Interviewer: The target is a DUF4864 domain-containing protein from Rhodocytophaga.

Target sequence: MLIHLSIDQPMPSPDILPQQVVAIQLKALQDNDETNTGISITFNFAAPDNKAYTGPLDKFIQLVKNPVYAPLLNFKKCEVNKIHIEGDEAQQIVIITDQTGKKSAFLFSLSKQQNGPYQNCWMTDSVIRLAYEDKLVKA

Starting minibinder: MELILDLRDLSELLAVLFFLMKNKNVTPFAMITESDNGKKYRIIVKFNSDVPDEEIKRIKERLYRILKQ

Here is the predicted structure of the unmutated complex.
Amino acid sequence: MLIHLSIDQPMPSPDILPQQVVAIQLKALQDNDETNTGISITFNFAAPDNKAYTGPLDKFIQLVKNPVYAPLLNFKKCEVNKIHIEGDEAQQIVIITDQTGKKSAFLFSLSKQQNGPYQNCWMTDSVIRLAYEDKLVKA
Amino acid sequence: MELILDLRDLSELLAVLFFLMKNKNVTPFAMITESDNGKKYRIIVKFNSDVPDEEIKRIKERLYRILKQ
């Protein structure tokens, strides 16, 4: 009989700052492998309305692997700005350099949950790709 | 009608985006351009059709205050 050991995944917590929520997701996506555990961790931090729209997890995996979002997977490096927080809302821009050296930018929008099982936890409402023009790297 | 805003840094970009994304009368489009001299930050503000001139004026005044601060 094969015993399957579950690895505890990061989950939202009131002790996790919004920039740390983004950092956890970026690290998970960078280290994503054939099991898609990194994408699963990212989905843990999706706010309920986001999960309802992008889920279930199998659908979310396909969305992240779409060419628009795929640069977030296994990227070479990322640059983040200082997070912008107003009340219970936060935004952070992430610039991704993929393995080919191509850059892309993403806007992470987060909110602190007001009720439910993750009350007072920061969670991701959306990730939107921004226009990025890199005049240093022209292919 | 469109406005083009050239912003000094990412902090201004996010502050302006935060305001514009909450406004039902506009559709913001943010662009980051990287060159040898660093990054440029630009927002193109597209006013939706049928927005009254008075509301356009109020949005411009608010943008001016955000950029002045």

Designer: Every structure and binding outcome here is a computer prediction, not a measurement.

Interviewer: The first mutant is K22R. In the binder's first helix, Lys22 forms a salt bridge with the target's Glu89. What does arginine do?

Designer: Predicted affinity is much higher, and this becomes the running best. Arg22 makes the same salt bridge, so the contacts alone don't explain the gain. Its broader charged group may meet the carboxylate at a better angle.

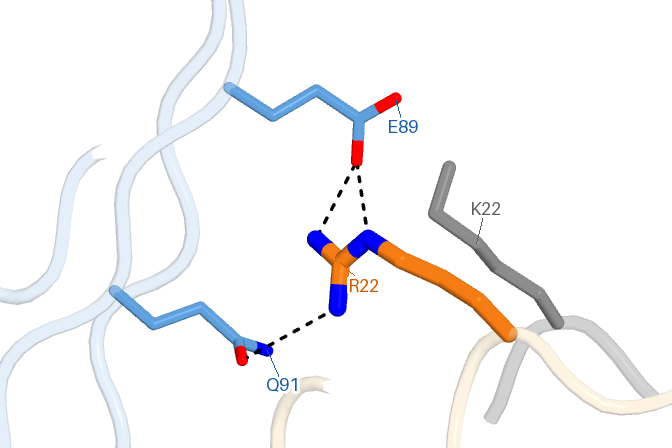
K22R beside the target's Glu89 and Gln91, with the old side chain gray, the new one orange and target residues blue. In every panel, a dashed line is a polar contact in that particular model; the text follows the consensus of the predictions, so the two can differ.

Interviewer: In the same helix, Leu17 rests against the target's Leu107. How does L17I fare?

Designer: It is predicted to be very damaging. Ile17 only grazes the target's Gln91, Ile93 and Leu107. Branching close to the backbone probably suits this helical site less well.

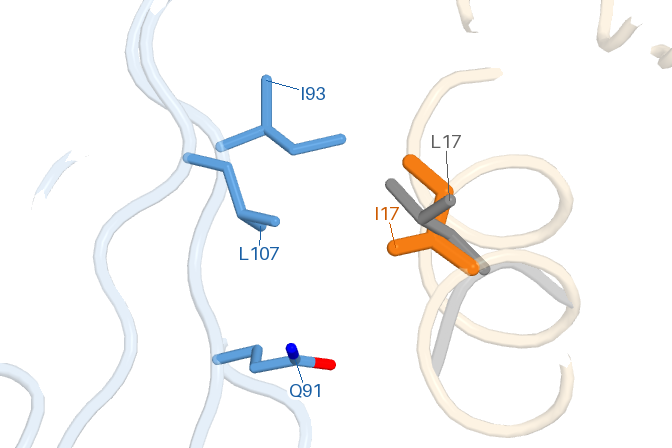
L17I with the target's Gln91, Ile93 and Leu107.

Interviewer: Suppose L17I comes with D36N, at a binder loop residue that brushes the target's Leu136.

Designer: Predicted affinity is far below the running best, and no reliable binding arrangement emerges. L17I could account for that by itself, so we learn little about Asn36.

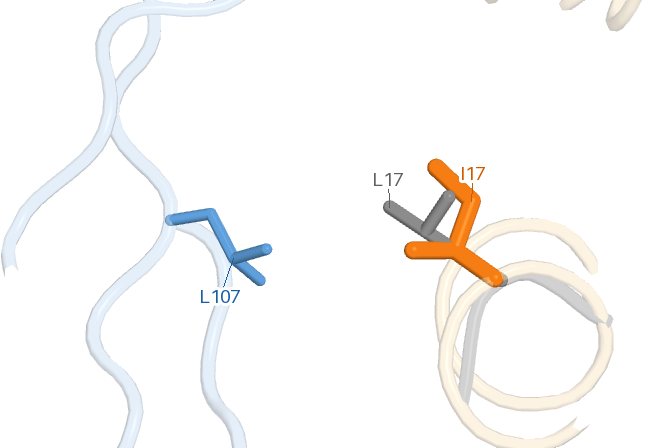
L17I, overlaid on the earlier pose, near the target's Leu107.

Interviewer: Ala15, in the first helix, only just reaches the target's His84. What about A15L?

Designer: On this running best, predicted affinity is much lower. Leu15 does settle against His84, so the added contact offers no explanation for the drop.

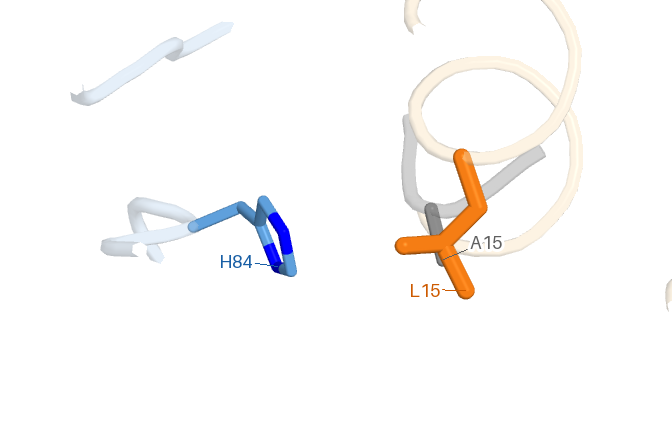
A15L next to the target's His84.

Interviewer: A30G removes a methyl group from the binder's second strand, where Ala30 skims the target's Leu130 and Ala131. Does it matter?

Designer: The swap is predicted to be highly damaging. Gly30 makes a backbone hydrogen bond with the target's Ala131, while the binder's Leu17 loses its contact with Leu107. Glycine's flexibility may unsettle the strand.

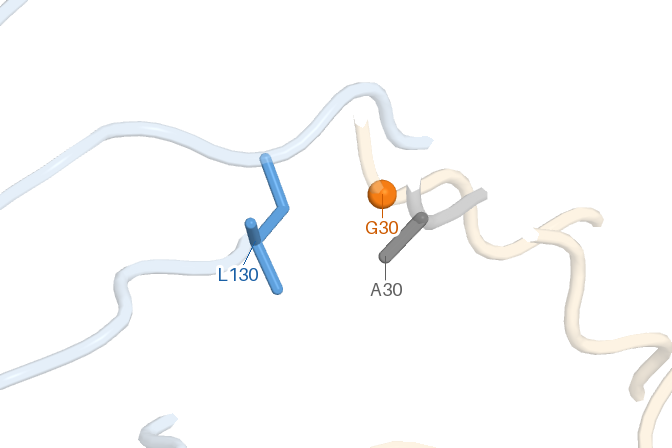
A30G beside the target's Leu130.

Interviewer: Next, S35I with Y41F. The binder's loop residue Ser35 lightly touches the target's Lys135 and Leu136, and Tyr41, in the third strand, has no lasting target contact.

Designer: Predicted affinity is far lower, with no dependable placement of the binder. Both swaps remove a hydroxyl that might support its fold, but their effects can't be separated.

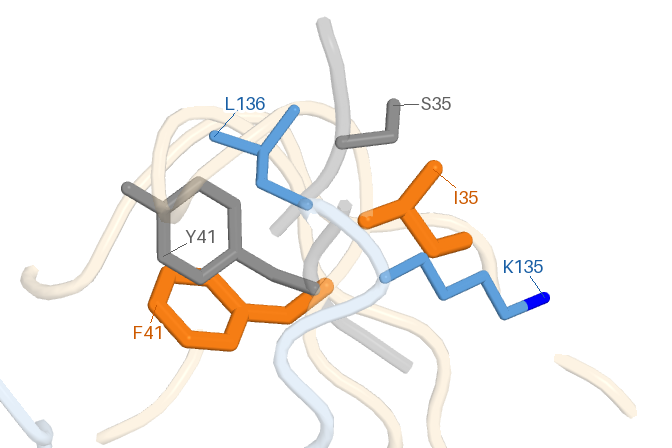
S35I and Y41F, overlaid on the earlier pose, with the target's Lys135 and Leu136.

Interviewer: What about F18N with E34Q? The helix residue Phe18 lies against the target's His84, Glu86, Glu89 and Gln91. The strand residue Glu34 forms a salt bridge with the target's Lys103, hydrogen bonds to Tyr132, and pairs its backbone with Glu133 and Lys135.

Designer: The pair is predicted to be severely damaging, and the binding arrangement becomes uncertain. Asparagine can't cover what the ring covers, and neutral glutamine can't form a salt bridge. Either loss could be responsible.

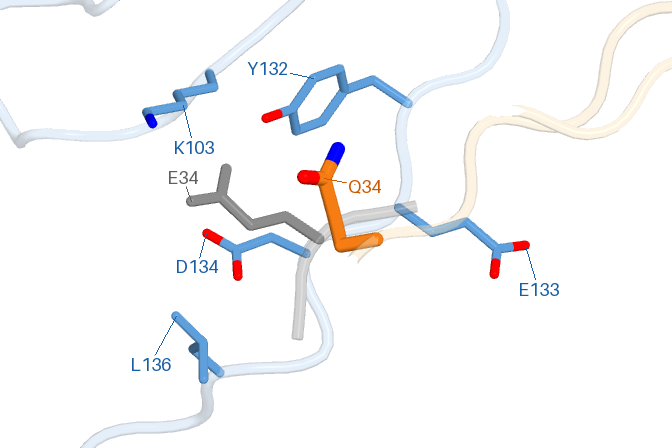
E34Q, overlaid on the earlier pose, among the target's Lys103, Tyr132, Glu133, Asp134 and Leu136.

Interviewer: Leu13, in the first helix, leans on the target's Ile93. How does L13N do?

Designer: Predicted affinity is much lower, and the binder finds no convincing position. Asparagine is probably too polar for that greasy neighbor, and it is also a poorer helix former.

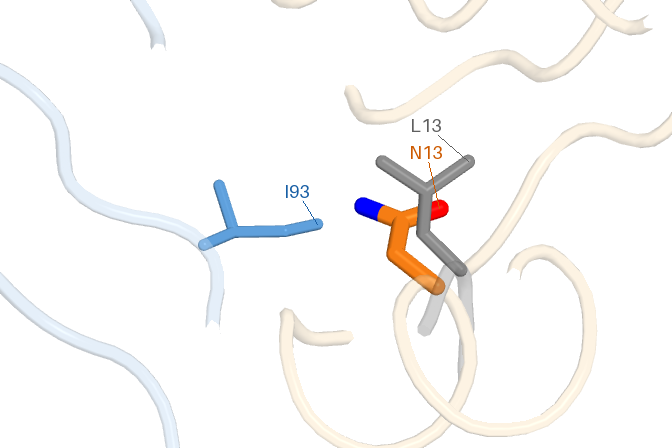
L13N near the target's Ile93.

Interviewer: Now R22A with S35Q. The binder's Arg22 holds the salt bridge to the target's Glu89, and Ser35 grazes Lys135 and Leu136.

Designer: Together they are predicted to be very damaging, leaving no trustworthy complex. Alanine can't pair with Glu89, which is a plausible cause, though Gln35 may contribute.

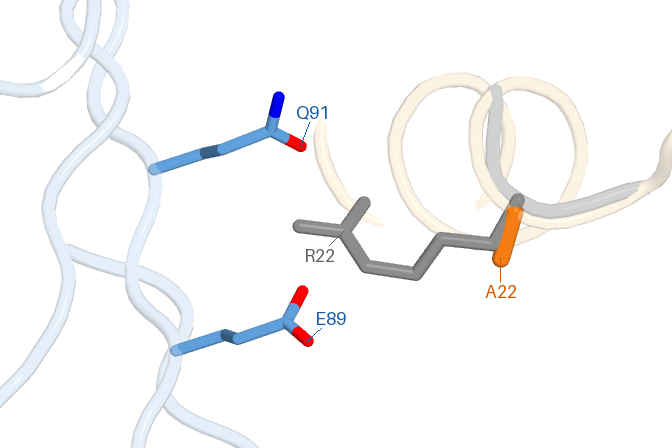
R22A, overlaid on the earlier pose, with the target's Glu89 and Gln91.

Interviewer: L14W with F18L shifts bulk along the first helix. Leu14 sits on the target's His84, Gln91 and Ile93, while Phe18 covers His84, Glu86, Glu89 and Gln91.

Designer: Predicted affinity is far lower, and no clear docking position remains. Tryptophan may crowd its site, or leucine may underfill the ring's place. This mutant can't tell us which.

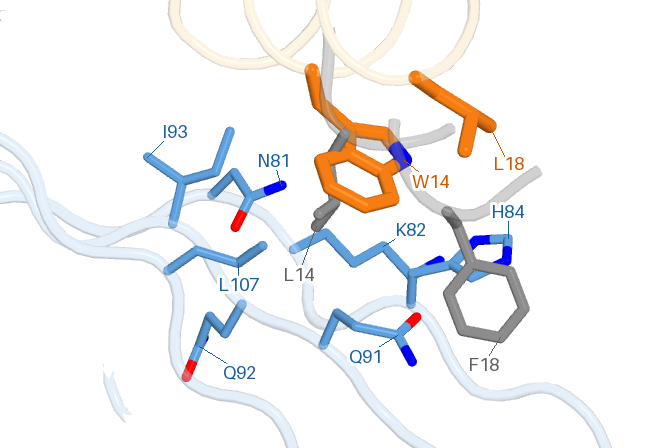
L14W and F18L facing target residues that include His84, Gln91, Ile93 and Leu107.

Interviewer: And A30S with S35V? The binder's Ala30 lies just within reach of the target's Leu130 and Ala131, as Ser35 does of Lys135 and Leu136.

Designer: That combination is predicted to be highly damaging, with the binder's placement unresolved. Such faint contacts explain little. Both positions may help shape the strand and loop, but neither swap can be singled out.

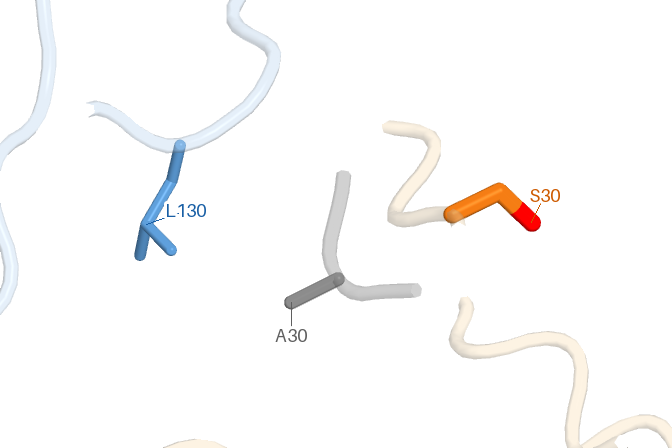
A30S, overlaid on the earlier pose, beside the target's Leu130.

Interviewer: Take S11D with K39R. Ser11, in the first helix, hardly reaches the target's Asn81. Lys39, in the third strand, forms a salt bridge with the target's Glu79 and sits near the like-charged Lys103.

Designer: The pair is predicted to be strongly advantageous, and joins K22R in the running best. Asp11 hydrogen bonds to Asn81 and the backbone of the target's Lys82, and the binder's Leu10 gains a backbone hydrogen bond to Asn81. Arg39 keeps the salt bridge and lies against the target's Ile95, still near Lys103. The binder's Leu17 loses its contact with Leu107, and Glu34 is no longer close to the target's like-charged Asp134. Firmer anchoring of the helix may help, but the swaps share the credit.

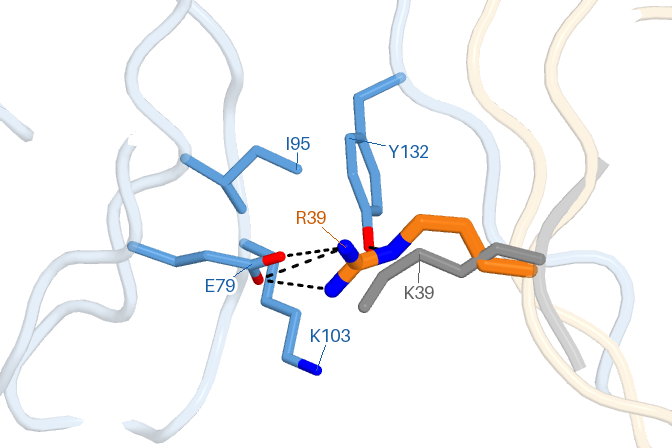
K39R with the target's Glu79, Ile95, Lys103 and Tyr132.

Interviewer: On that background, what about A15L with D36N? The binder's Ala15 brushes the target's His84, and Asp36 now rests on Leu136.

Designer: They are predicted to be tolerated, with no clear gain, so the running best stands. Leu15 meets His84, and Asn36 touches the target's Val137 and hydrogen bonds to its backbone. The binder's Leu14 loses a contact with the target's Gln92, so gains and losses may cancel.

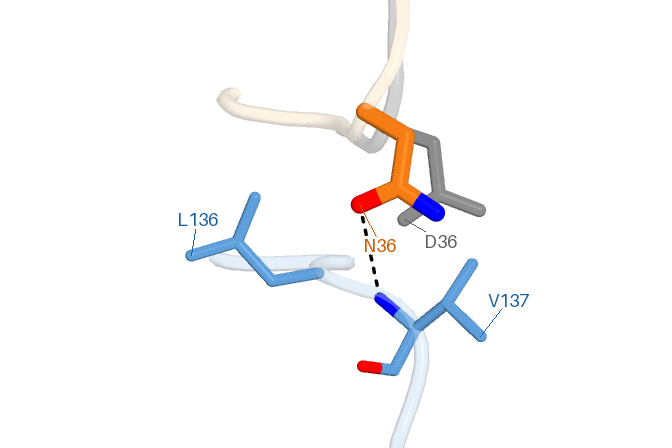
D36N beside the target's Leu136 and Val137.

Interviewer: Met31, in the second strand, lies against the target's Ala131. What happens with M31L?

Designer: Predicted affinity is about the same, and the swap isn't kept. Leu31 touches both Ala131 and Glu133 on the target. Either medium-sized hydrophobic side chain seems adequate.

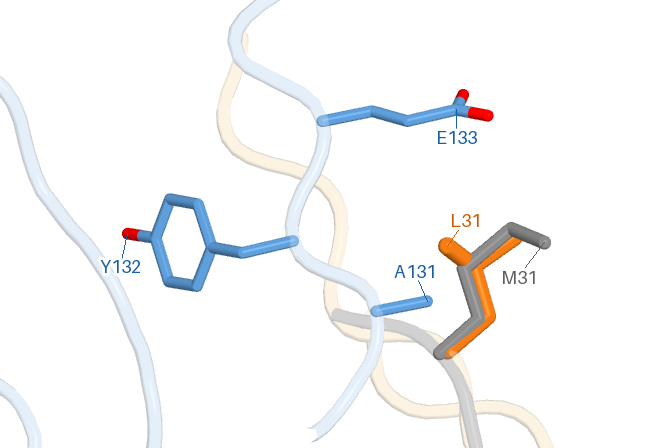
M31L with the target's Ala131, Tyr132 and Glu133.

Interviewer: Consider L10Q with R39H. The binder's Leu10 nestles against the target's Asn81, Ile93 and Ile95, with a backbone hydrogen bond to Asn81. Arg39 pairs with Glu79 and touches Ile95.

Designer: Predicted affinity is much lower. Gln10 hydrogen bonds to Asn81 but leaves both isoleucines. His39 touches Ile95 and hydrogen bonds to the target's Tyr132, but gives up the salt bridge. The binder's Asp11 also loses its hydrogen bonds, and Glu34 is near Asp134 again. The new polar contacts apparently can't repay these combined losses.

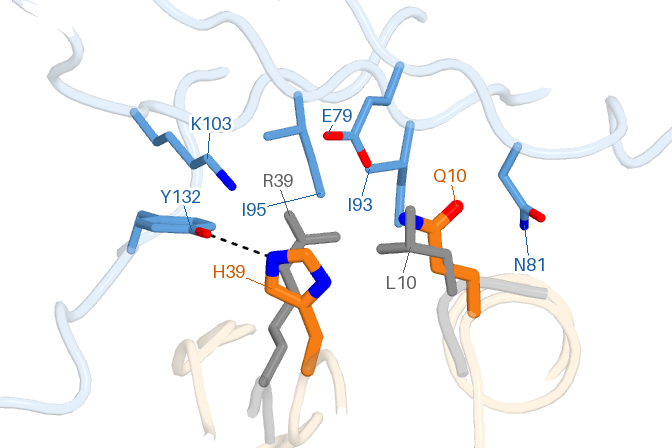
L10Q and R39H among the target's Glu79, Asn81, Ile93, Ile95, Lys103 and Tyr132.

Interviewer: How about D36N with L67Q? The binder's Asp36 rests on the target's Leu136, while Leu67, in the second helix, makes no consistent target contact.

Designer: Both together are predicted to be tolerated, leaving the running best in place. Asn36 only skims Leu136, and Gln67 stays clear of the target. The charge at position 36 appears dispensable.

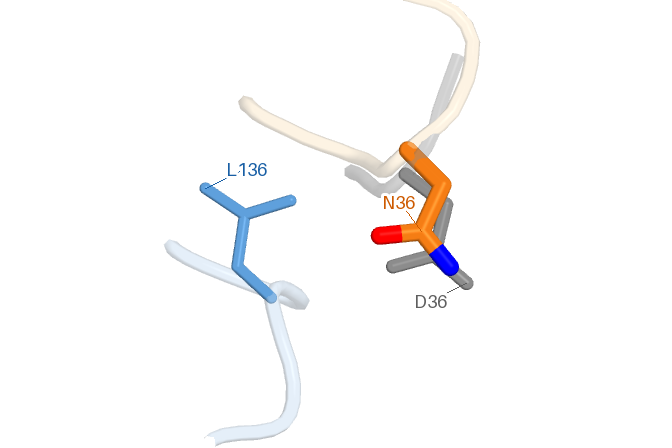
D36N near the target's Leu136.

Interviewer: Thr33, in the second strand, touches the target's Lys135. What does T33L do?

Designer: It is predicted to be very damaging, and no reliable complex forms. Threonine favors strands, so leucine may disturb the backbone pairing on either side, or simply be too bulky.

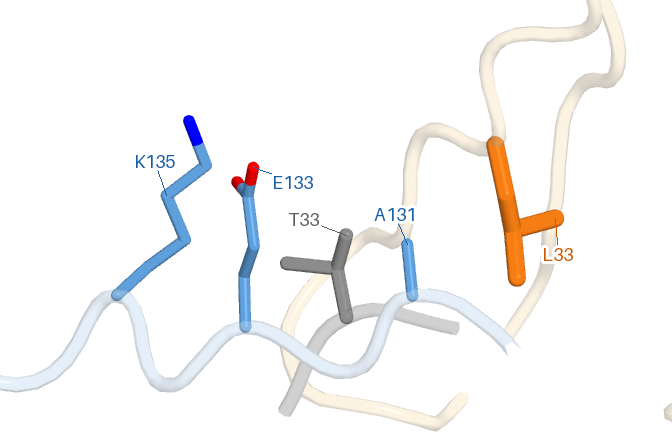
T33L, overlaid on the earlier pose, with the target's Ala131, Glu133 and Lys135.

Interviewer: And A15L alone on the present running best, where Ala15 still just reaches the target's His84?

Designer: Predicted affinity is essentially unchanged, so it isn't carried forward. Leu15 rests on His84 and the binder's Leu17 regains Leu107, while Leu14 loses Gln92 and Arg22 loses a hydrogen bond to the target's Gln91. The same swap is predicted to be very damaging before S11D and K39R, so its effect seems to depend on the background.

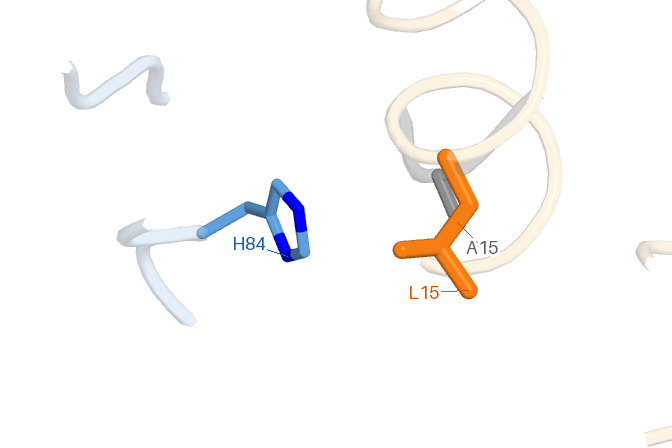
A15L beside the target's His84.

Interviewer: Which design comes out best overall?

Designer: The one carrying S11D, K22R and K39R, with far higher predicted affinity than the start.

Its sequence: MELILDLRDLDELLAVLFFLMRNKNVTPFAMITESDNGRKYRIIVKFNSDVPDEEIKRIKERLYRILKQ

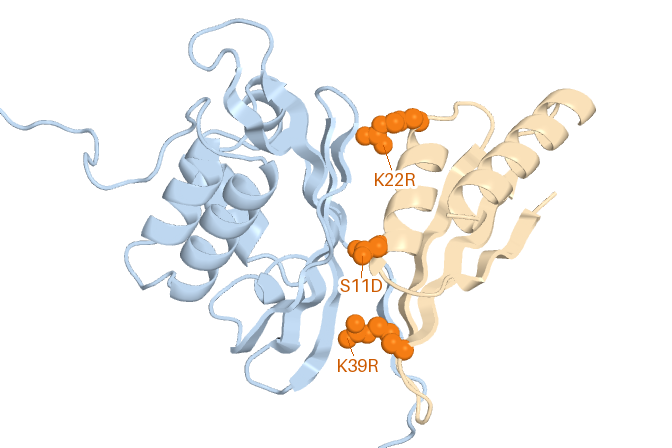
The final complex, with the target pale blue, the binder pale orange and side chains that differ from the start as orange spheres.

Interviewer: So what does this target want from a binder?

Designer: The predictions favor a helix laid across the target's strands, plus a strand that pairs with the target's backbone.

On the binder's helix, they favor leucines at 10, 13 and 14 around the target's Ile93, phenylalanine at 18 against His84 and its neighbors, and leucine over isoleucine at 17. Met21 covers the target's Leu107, though no swap tests it. Polar anchors flank this patch: Arg22 pairs with the target's Glu89, and Asp11 hydrogen bonds to Asn81 and Lys82.

On the binder's strand, Ile32 and Glu34 make backbone hydrogen bonds with the target's Ala131, Glu133 and Lys135. The predictions favor alanine at 30, threonine at 33, and a negative charge at 34 facing the target's Lys103. Nearby, they favor a positive charge at 39 facing Glu79. The evidence for positions 10, 11, 14, 18, 34 and 39 comes from paired swaps, so it is less direct.

Positions 31, 36 and 67 appear to have some freedom. The predictions argue against polar residues in the hydrophobic patch, losing the salt bridges, and glycine at 30 or leucine at 33. Every mutant that replaces Ser35 also has much lower predicted affinity, though always alongside another swap. And an extra contact, as Leu15 shows, need not raise predicted affinity.